# Mutating an antibody Fv against a phosphocarrier protein

The target was a phosphocarrier protein from Eggerthellaceae.

Target sequence: MFSEKVTLVNPQGFHMRPASLIVAEVGKHDATVTIVRDGNEIPGNSLMAMMAAGIKCGEEIEIRAEGPEEEAAGRAIVDFIASGMGD

Starting Fv, with each chain numbered sequentially: VH: EVQLVESGPSLVKPSQTLSLTCSVTGDSITSRYWNWIRKFPGNKLEFMGYISYSGSAKYKPSLKSRISITRDTSKNQYFLQLNSVTAEDTATYYCAREGISDEYPLVGFDYWGQGTSVTVSS VL: DIQMTQTTSSLSASLGDGITISCRASQDIDYKLNWYQQKPDGTVKLLIYYASRLYSGVPSRFSGSGSGTDYSLTISNLEQEDIATYFCQQDYKYPTTFGGGTKLEIK

Backbone model:
């Protein structure tokens, strides 16, 4: 299982564009991705759940990925978040 | 308006490397997924691979051993290299962007280049 | 890989007619089906995504339907500009795959 913590650095945090790109990235890998915020699990394939969570700049979250492509999926999502999600 | 333009040689000899460039205007190649797709004689389309907004590439498994997709963000270009080509690689090569909507994360390939014809022959 | 089948390779129709192009997936693809138009000059355009959603700027005479393994593109009130080859594509499971195409001719 891939597991790594990452902190949001972009001022808007999770908004529609980066959330959509994360869901898209999950869909390109044979892995189940879960975002963990304060012990709450958010499905990585649910745009609605990510938007509803309202994760903000400065928050630390955990990215978990499990499956045949868990390392590639988890690395891609962690690096995207760490880079500021193109904001 | 988003535009994609393929460029490169139209003739490549067997066993050589096919190198193509996609030049993108109207959008940043760091914003979405950027793809290479080819159409064989007989109109069969094949997805080859993509480079993501982060610069990571993923390839169709059958091509993985001989394909490389890279980018130059300063020129807003991404590239295809296909090694060890044979006549079976004769095709029209397209670059294409994946779209995004508010309701569905991926909407397919919303912008395509005009395509560039490549013949692999002695 | 998921196979996409367009059993009709060519269709011939008259201006003003309606036609339906079929596409079948080798497994359930949960509406993740797109349609493309390739004109004779090589230009490719996205028409329909998510089985039935009309892409921006596409005329409303194009429509998509279907579910599970069976999907259709319908073109009503055919115009000369609709002469093209039409491809379906699944985007449910990597790698994405295309149907073999259906060529539309106007007689």

All structures and effects on binding described here were computed, and none has been tested experimentally.

## 1. Heavy Y33->I

The heavy Y33->I variant was predicted to bind about as strongly as the starting sequence, which remained the parent. In CDR-H1, heavy Y33 had rested against the target helix at A24, E25 and K28, hydrogen bonding to both the side chain and backbone of E25. The smaller, nonpolar isoleucine reached only K28.

The neighbors adjusted: heavy Y50 and S52 picked up hydrogen bonds to target E25, while heavy Y53 lost its own and heavy P105 came away from target A24. These exchanges may have balanced out, suggesting that the tyrosine hydroxyl was replaceable.

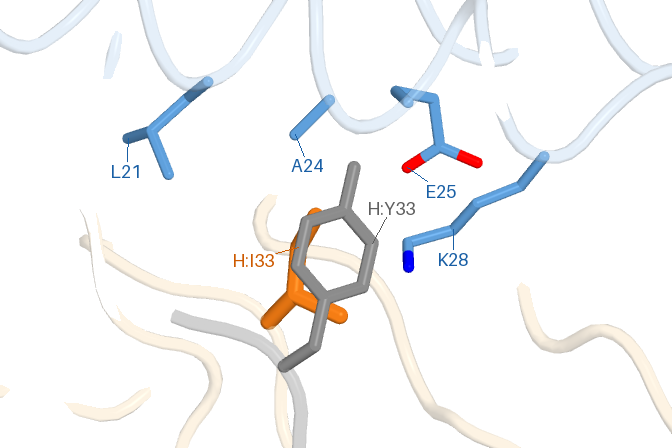
Heavy Y33->I near target A24, E25 and K28, with the old side chain in gray, the new one in orange and target residues in blue. Dashes in these pictures mark polar contacts in a single prediction; a bond that most other predictions lack is treated as absent in the text.

## 2. Heavy Y33->F

Relative to the parent sequence, heavy Y33->F seemed to favor complex formation in the model. Phenylalanine gave up the hydrogen bonds to target E25 but still covered A24, E25 and K28, and it also reached L21. In CDR-H3, heavy S101 gained a backbone hydrogen bond to target S20.

A plausible reading is that this site rewarded broad nonpolar contact, since even glutamate and lysine have hydrocarbon stems that a ring can lie against. The mutation was carried forward.

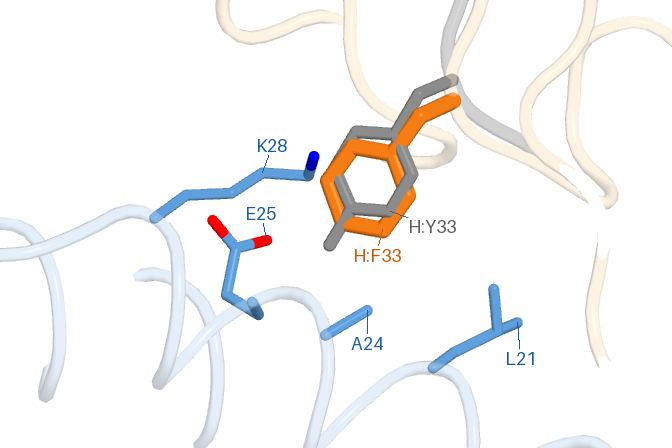
Heavy Y33->F beside target L21, A24, E25 and K28.

## 3. Heavy Y53->R

Heavy Y53->R was predicted to be strongly detrimental to binding compared with the parent sequence. This CDR-H2 tyrosine had sat against target L21 and F80 and hydrogen bonded to E25. The arginine variant could not be placed reliably on the target, so its contacts are unknown.

Arginine might in principle pair with E25, but its charge is a poor match for a greasy leucine and phenylalanine patch, which may explain the result. Tyrosine stayed.

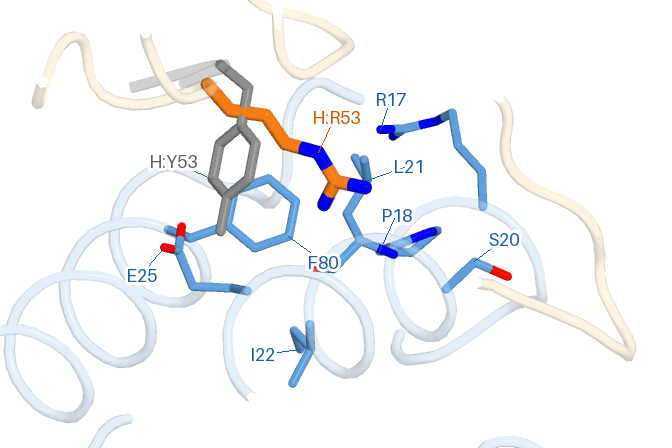
Heavy Y53->R overlaid on the parent's pose, near target R17, L21, E25 and F80.

## 4. Heavy S52->N

The next mutation was heavy S52->N, in CDR-H2, and the predicted outcome for binding was an improvement over the parent sequence. Serine had only grazed target E25. Asparagine formed a hydrogen bond to it, as did the nearby heavy Y50.

The slightly longer side chain probably put a neutral donor within comfortable reach of the carboxylate. This variant, carrying heavy F33 and N52, became the parent.

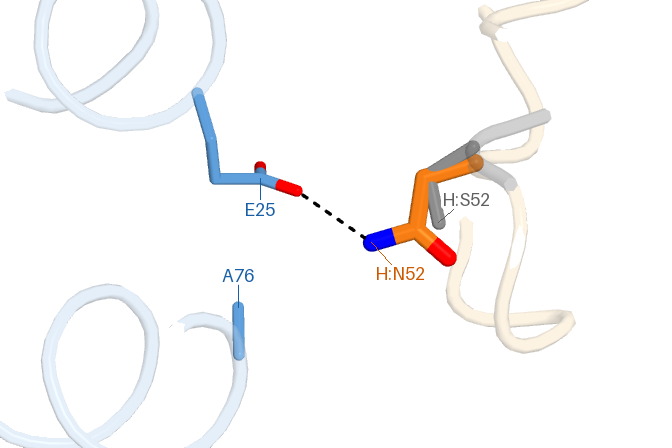
Heavy S52->N with target E25 and A76.

## 5. Heavy Y53->L

The heavy Y53->L variant was expected to bind about as strongly as the parent sequence. In that parent, the tyrosine contacted target F80 and hydrogen bonded to E25. Leucine gave up the bond and settled against both L21 and F80, while heavy S54 came into contact with target D79.

The nonpolar contact apparently made up for the lost hydrogen bond. Together with the arginine result, this suggested that the position needed hydrophobic bulk, though not necessarily a ring. The parent was unchanged.

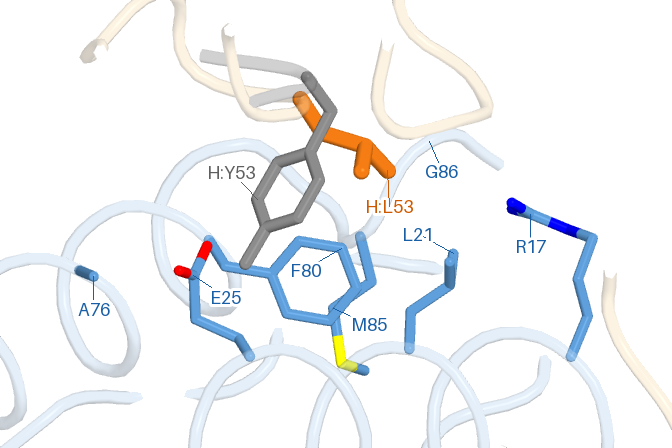
Heavy Y53->L among target L21, E25 and F80.

## 6. Heavy Y53->L/S54->P

Relative to the parent sequence, heavy Y53->L/S54->P appeared to favor the modeled complex. Leucine again traded the E25 hydrogen bond for a seat against target L21 and F80. Heavy S54 had made no consistent contact in the parent, whereas proline lay against target D79 and F80. Heavy S31 also gained a backbone hydrogen bond to target R17, and heavy Y50 moved up against E25.

Because leucine alone had been neutral, the gain pointed to proline, at least alongside leucine. Its ring added nonpolar surface and may also have steadied CDR-H2. Both mutations entered the parent.

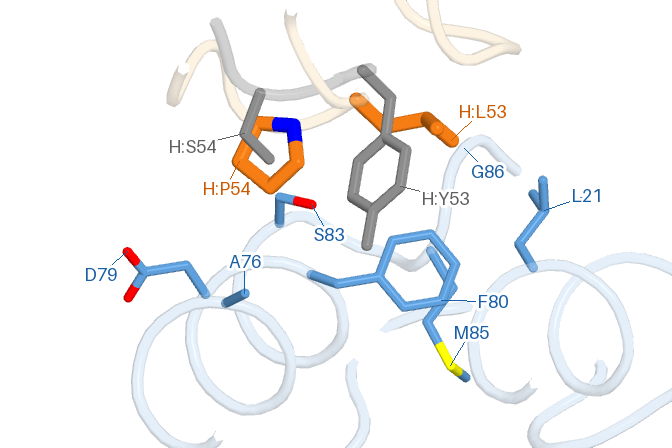
Heavy Y53->L/S54->P with target L21, D79 and F80.

## 7. Heavy K58->Y

Compared with the parent sequence, heavy K58->Y was likely very detrimental to binding, according to the prediction. This CDR-H2 lysine had formed a salt bridge with target E69, hydrogen bonded to the backbone of K28 and leaned on H29. Tyrosine kept the H29 contact and added A72 and A76, but made neither polar interaction.

Heavy Y50 and light Y94 also engaged target H29, and heavy N52 pressed closer to E25, while heavy F33 lost A24. The added contacts seemingly could not replace a well-placed positive charge, and lysine was retained.

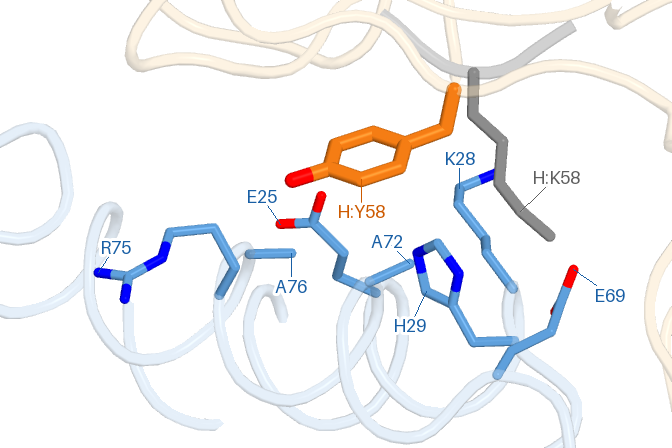
Heavy K58->Y near target K28, H29, E69, A72 and A76.

## 8. Heavy F33->Y

The reversion heavy F33->Y came next, and its computed effect on binding was a decline from the parent sequence. Tyrosine recovered its hydrogen bonds to the side chain and backbone of target E25 and touched L21, but lost the phenylalanine's contact with A24. Heavy Y50 no longer lay against E25.

Phenylalanine had now outperformed tyrosine in two backgrounds, and it stayed. Burying a hydroxyl means stripping away its water, and the bonds formed here may not have repaid that cost.

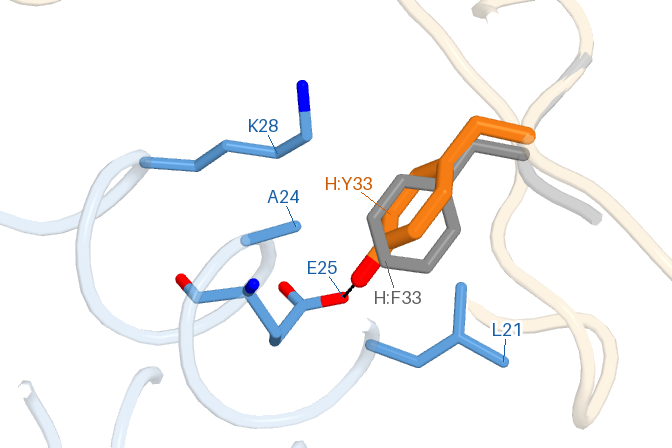
Heavy F33->Y beside target L21, A24, E25 and K28.

## 9. Heavy D102->Y

The heavy D102->Y variant probably bound about as strongly as the parent sequence, going by the model. The CDR-H3 aspartate had only brushed target M16, while tyrosine lay against M16 and R17.

The contacts do not explain why this extra coverage brought no gain. The mutation was not carried forward.

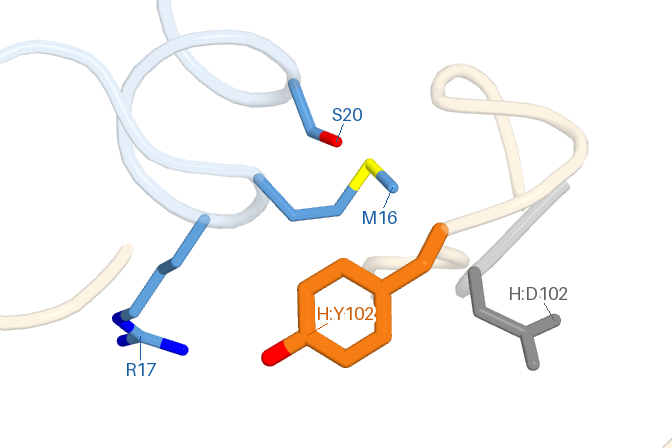
Heavy D102->Y with target M16, R17 and S20.

## 10. Heavy R32->D/light Y94->L

Relative to the parent sequence, heavy R32->D/light Y94->L was predicted to strongly disfavor complex formation. In CDR-H1, aspartate turned a close approach of like charges into a salt bridge with target R17. In CDR-L3, leucine contacted target K28, as the tyrosine had.

Around them, however, the hydrogen bonds from heavy S31 to target R17 and from heavy N52 to E25 disappeared, along with the packing of heavy Y50 on E25. Heavy L53 gained contact and a backbone hydrogen bond with E25, and heavy P54 reached target A76. This rearrangement may have outweighed the salt bridge, but neither mutation was tried alone, so the decline cannot be assigned to either. Both were dropped.

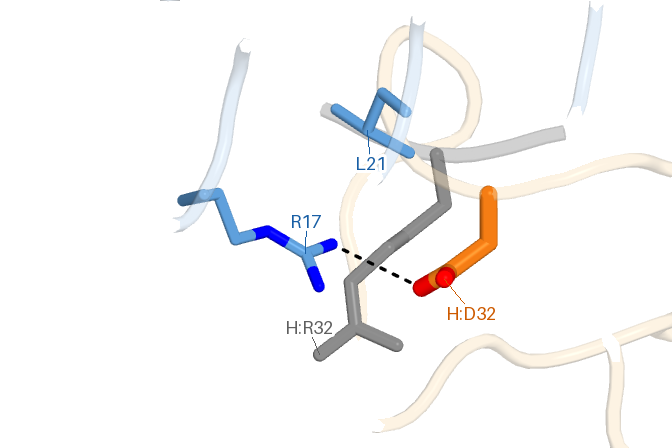
Heavy R32->D near target R17 and L21.

## 11. Heavy N52->Y/K58->Y

Heavy N52->Y/K58->Y was expected to be highly detrimental to binding relative to the parent sequence. It replaced the asparagine that bonded to target E25 and the lysine that held the K28 backbone and E69. No dependable binding arrangement emerged.

Heavy K58->Y had already fared very poorly alone, so this variant said little about tyrosine at heavy 52, except that it offered no rescue. The parent stood.

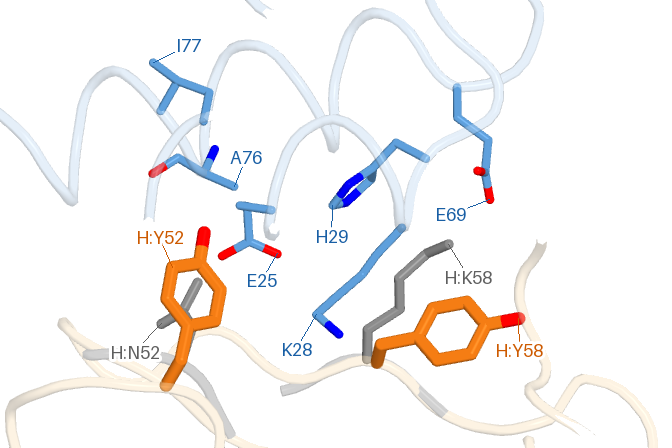
Heavy N52->Y/K58->Y superimposed on the parent's pose, with target E25, K28, H29 and E69.

## 12. Heavy N52->K

With the mutation heavy N52->K, the predicted outcome for binding was a decline from the parent sequence. Lysine lay along target E25 and replaced the asparagine's hydrogen bond with a salt bridge. However, heavy F33 lost contact with target A24, heavy Y50 stopped packing against E25, and heavy L53 came off L21.

The long side chain probably made room for itself at its neighbors' expense, so complementary charge was not enough. Asparagine was kept.

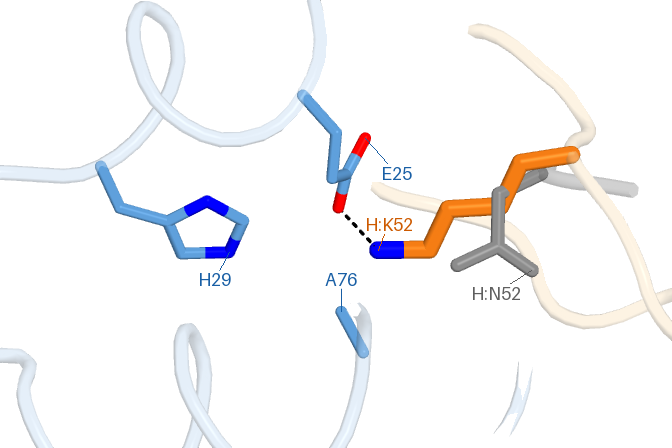
Heavy N52->K with target E25, H29 and A76.

## 13. Heavy F33->G

The heavy F33->G variant was computed to bind much less strongly than the parent sequence. With no side chain, glycine left target A24, E25 and K28 uncovered at this position. The hydrogen bonds from heavy N52 to E25 and from heavy K58 to the K28 backbone also vanished, and heavy L53 slid from target L21 toward G86.

Bulk at heavy 33 therefore seemed to help position the neighboring CDR-H2 contacts. Isoleucine had apparently supplied enough to match tyrosine, while glycine supplied none. The variant was discarded.

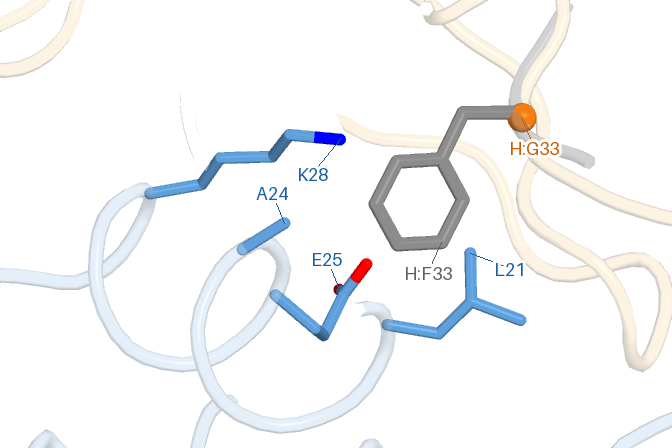
Heavy F33->G beside target L21, A24, E25 and K28.

## 14. Light Y94->E

Relative to the parent sequence, light Y94->E seemed to strongly disfavor the modeled complex. Glutamate still touched target K28, as tyrosine had, but formed no salt bridge with it and brought a negative charge close to target E69. Heavy S31 also lost its backbone hydrogen bond to target R17.

Repulsion from E69 is a plausible contributor. The earlier variant with an uncharged leucine here had also fared poorly, though with a second mutation, so losing the ring may have mattered too. Tyrosine remained.

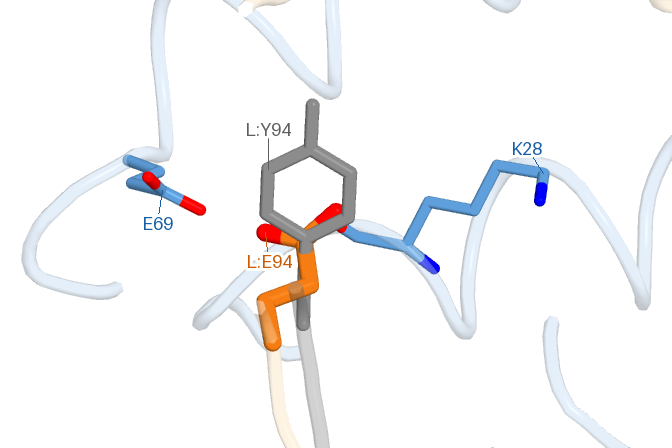
Light Y94->E with target K28 and E69.

## 15. Heavy N52->D

Heavy N52->D was predicted to be severely detrimental to binding compared with the parent sequence. Aspartate is almost the same size as asparagine, but it replaced the hydrogen bond to target E25 with one carboxylate facing another.

That repulsion likely drove the decline. Alongside serine and lysine, it suggested that the site preferred a compact, neutral donor long enough to reach E25. The mutation was not kept.

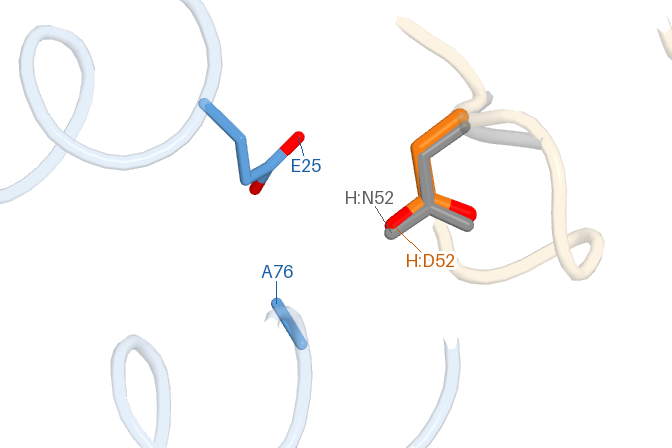
Heavy N52->D near target E25 and A76.

## What this target wants from a binder

The best design was variant 6, carrying heavy Y33->F/S52->N/Y53->L/S54->P with the light chain unchanged. It was predicted to bind far better than the starting Fv, with a confidently modeled interface.

Final sequence: VH: EVQLVESGPSLVKPSQTLSLTCSVTGDSITSRFWNWIRKFPGNKLEFMGYINLPGSAKYKPSLKSRISITRDTSKNQYFLQLNSVTAEDTATYYCAREGISDEYPLVGFDYWGQGTSVTVSS VL: DIQMTQTTSSLSASLGDGITISCRASQDIDYKLNWYQQKPDGTVKLLIYYASRLYSGVPSRFSGSGSGTDYSLTISNLEQEDIATYFCQQDYKYPTTFGGGTKLEIK

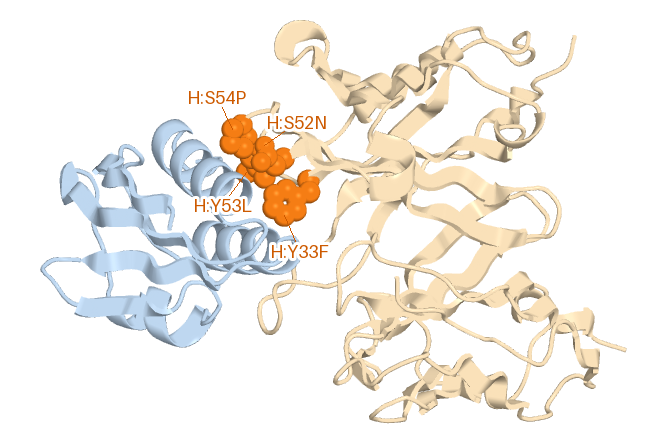
The final complex, with the target in pale blue, the binder in pale orange and the side chains that differ from the start as orange spheres.

The predictions favored nonpolar cover on the target's helices. Phenylalanine did best at heavy 33, across target A24, E25 and K28. Leucine at heavy 53, paired with proline at heavy 54, suited the patch around target L21, D79 and F80. Heavy I100, P105 and L106 covered target S20, V23 and A24, although those positions were never varied.

The favored polar contacts were specific. Target E25 took neutral hydrogen bonds from heavy N52 and Y50, while heavy K58 linked the target K28 backbone and E69. The side chain of target K28 was flanked by heavy Y50 and light Y94 and formed a salt bridge with heavy E98.

The predictions argued against acidic residues beside target E25 or E69, arginine at heavy 53, lysine at heavy 52, tyrosine at heavy 58, and either adding a hydroxyl to heavy F33 or removing its side chain. A new salt bridge or hydrogen bond was no guarantee of better predicted binding, particularly when it came at the cost of neighboring contacts.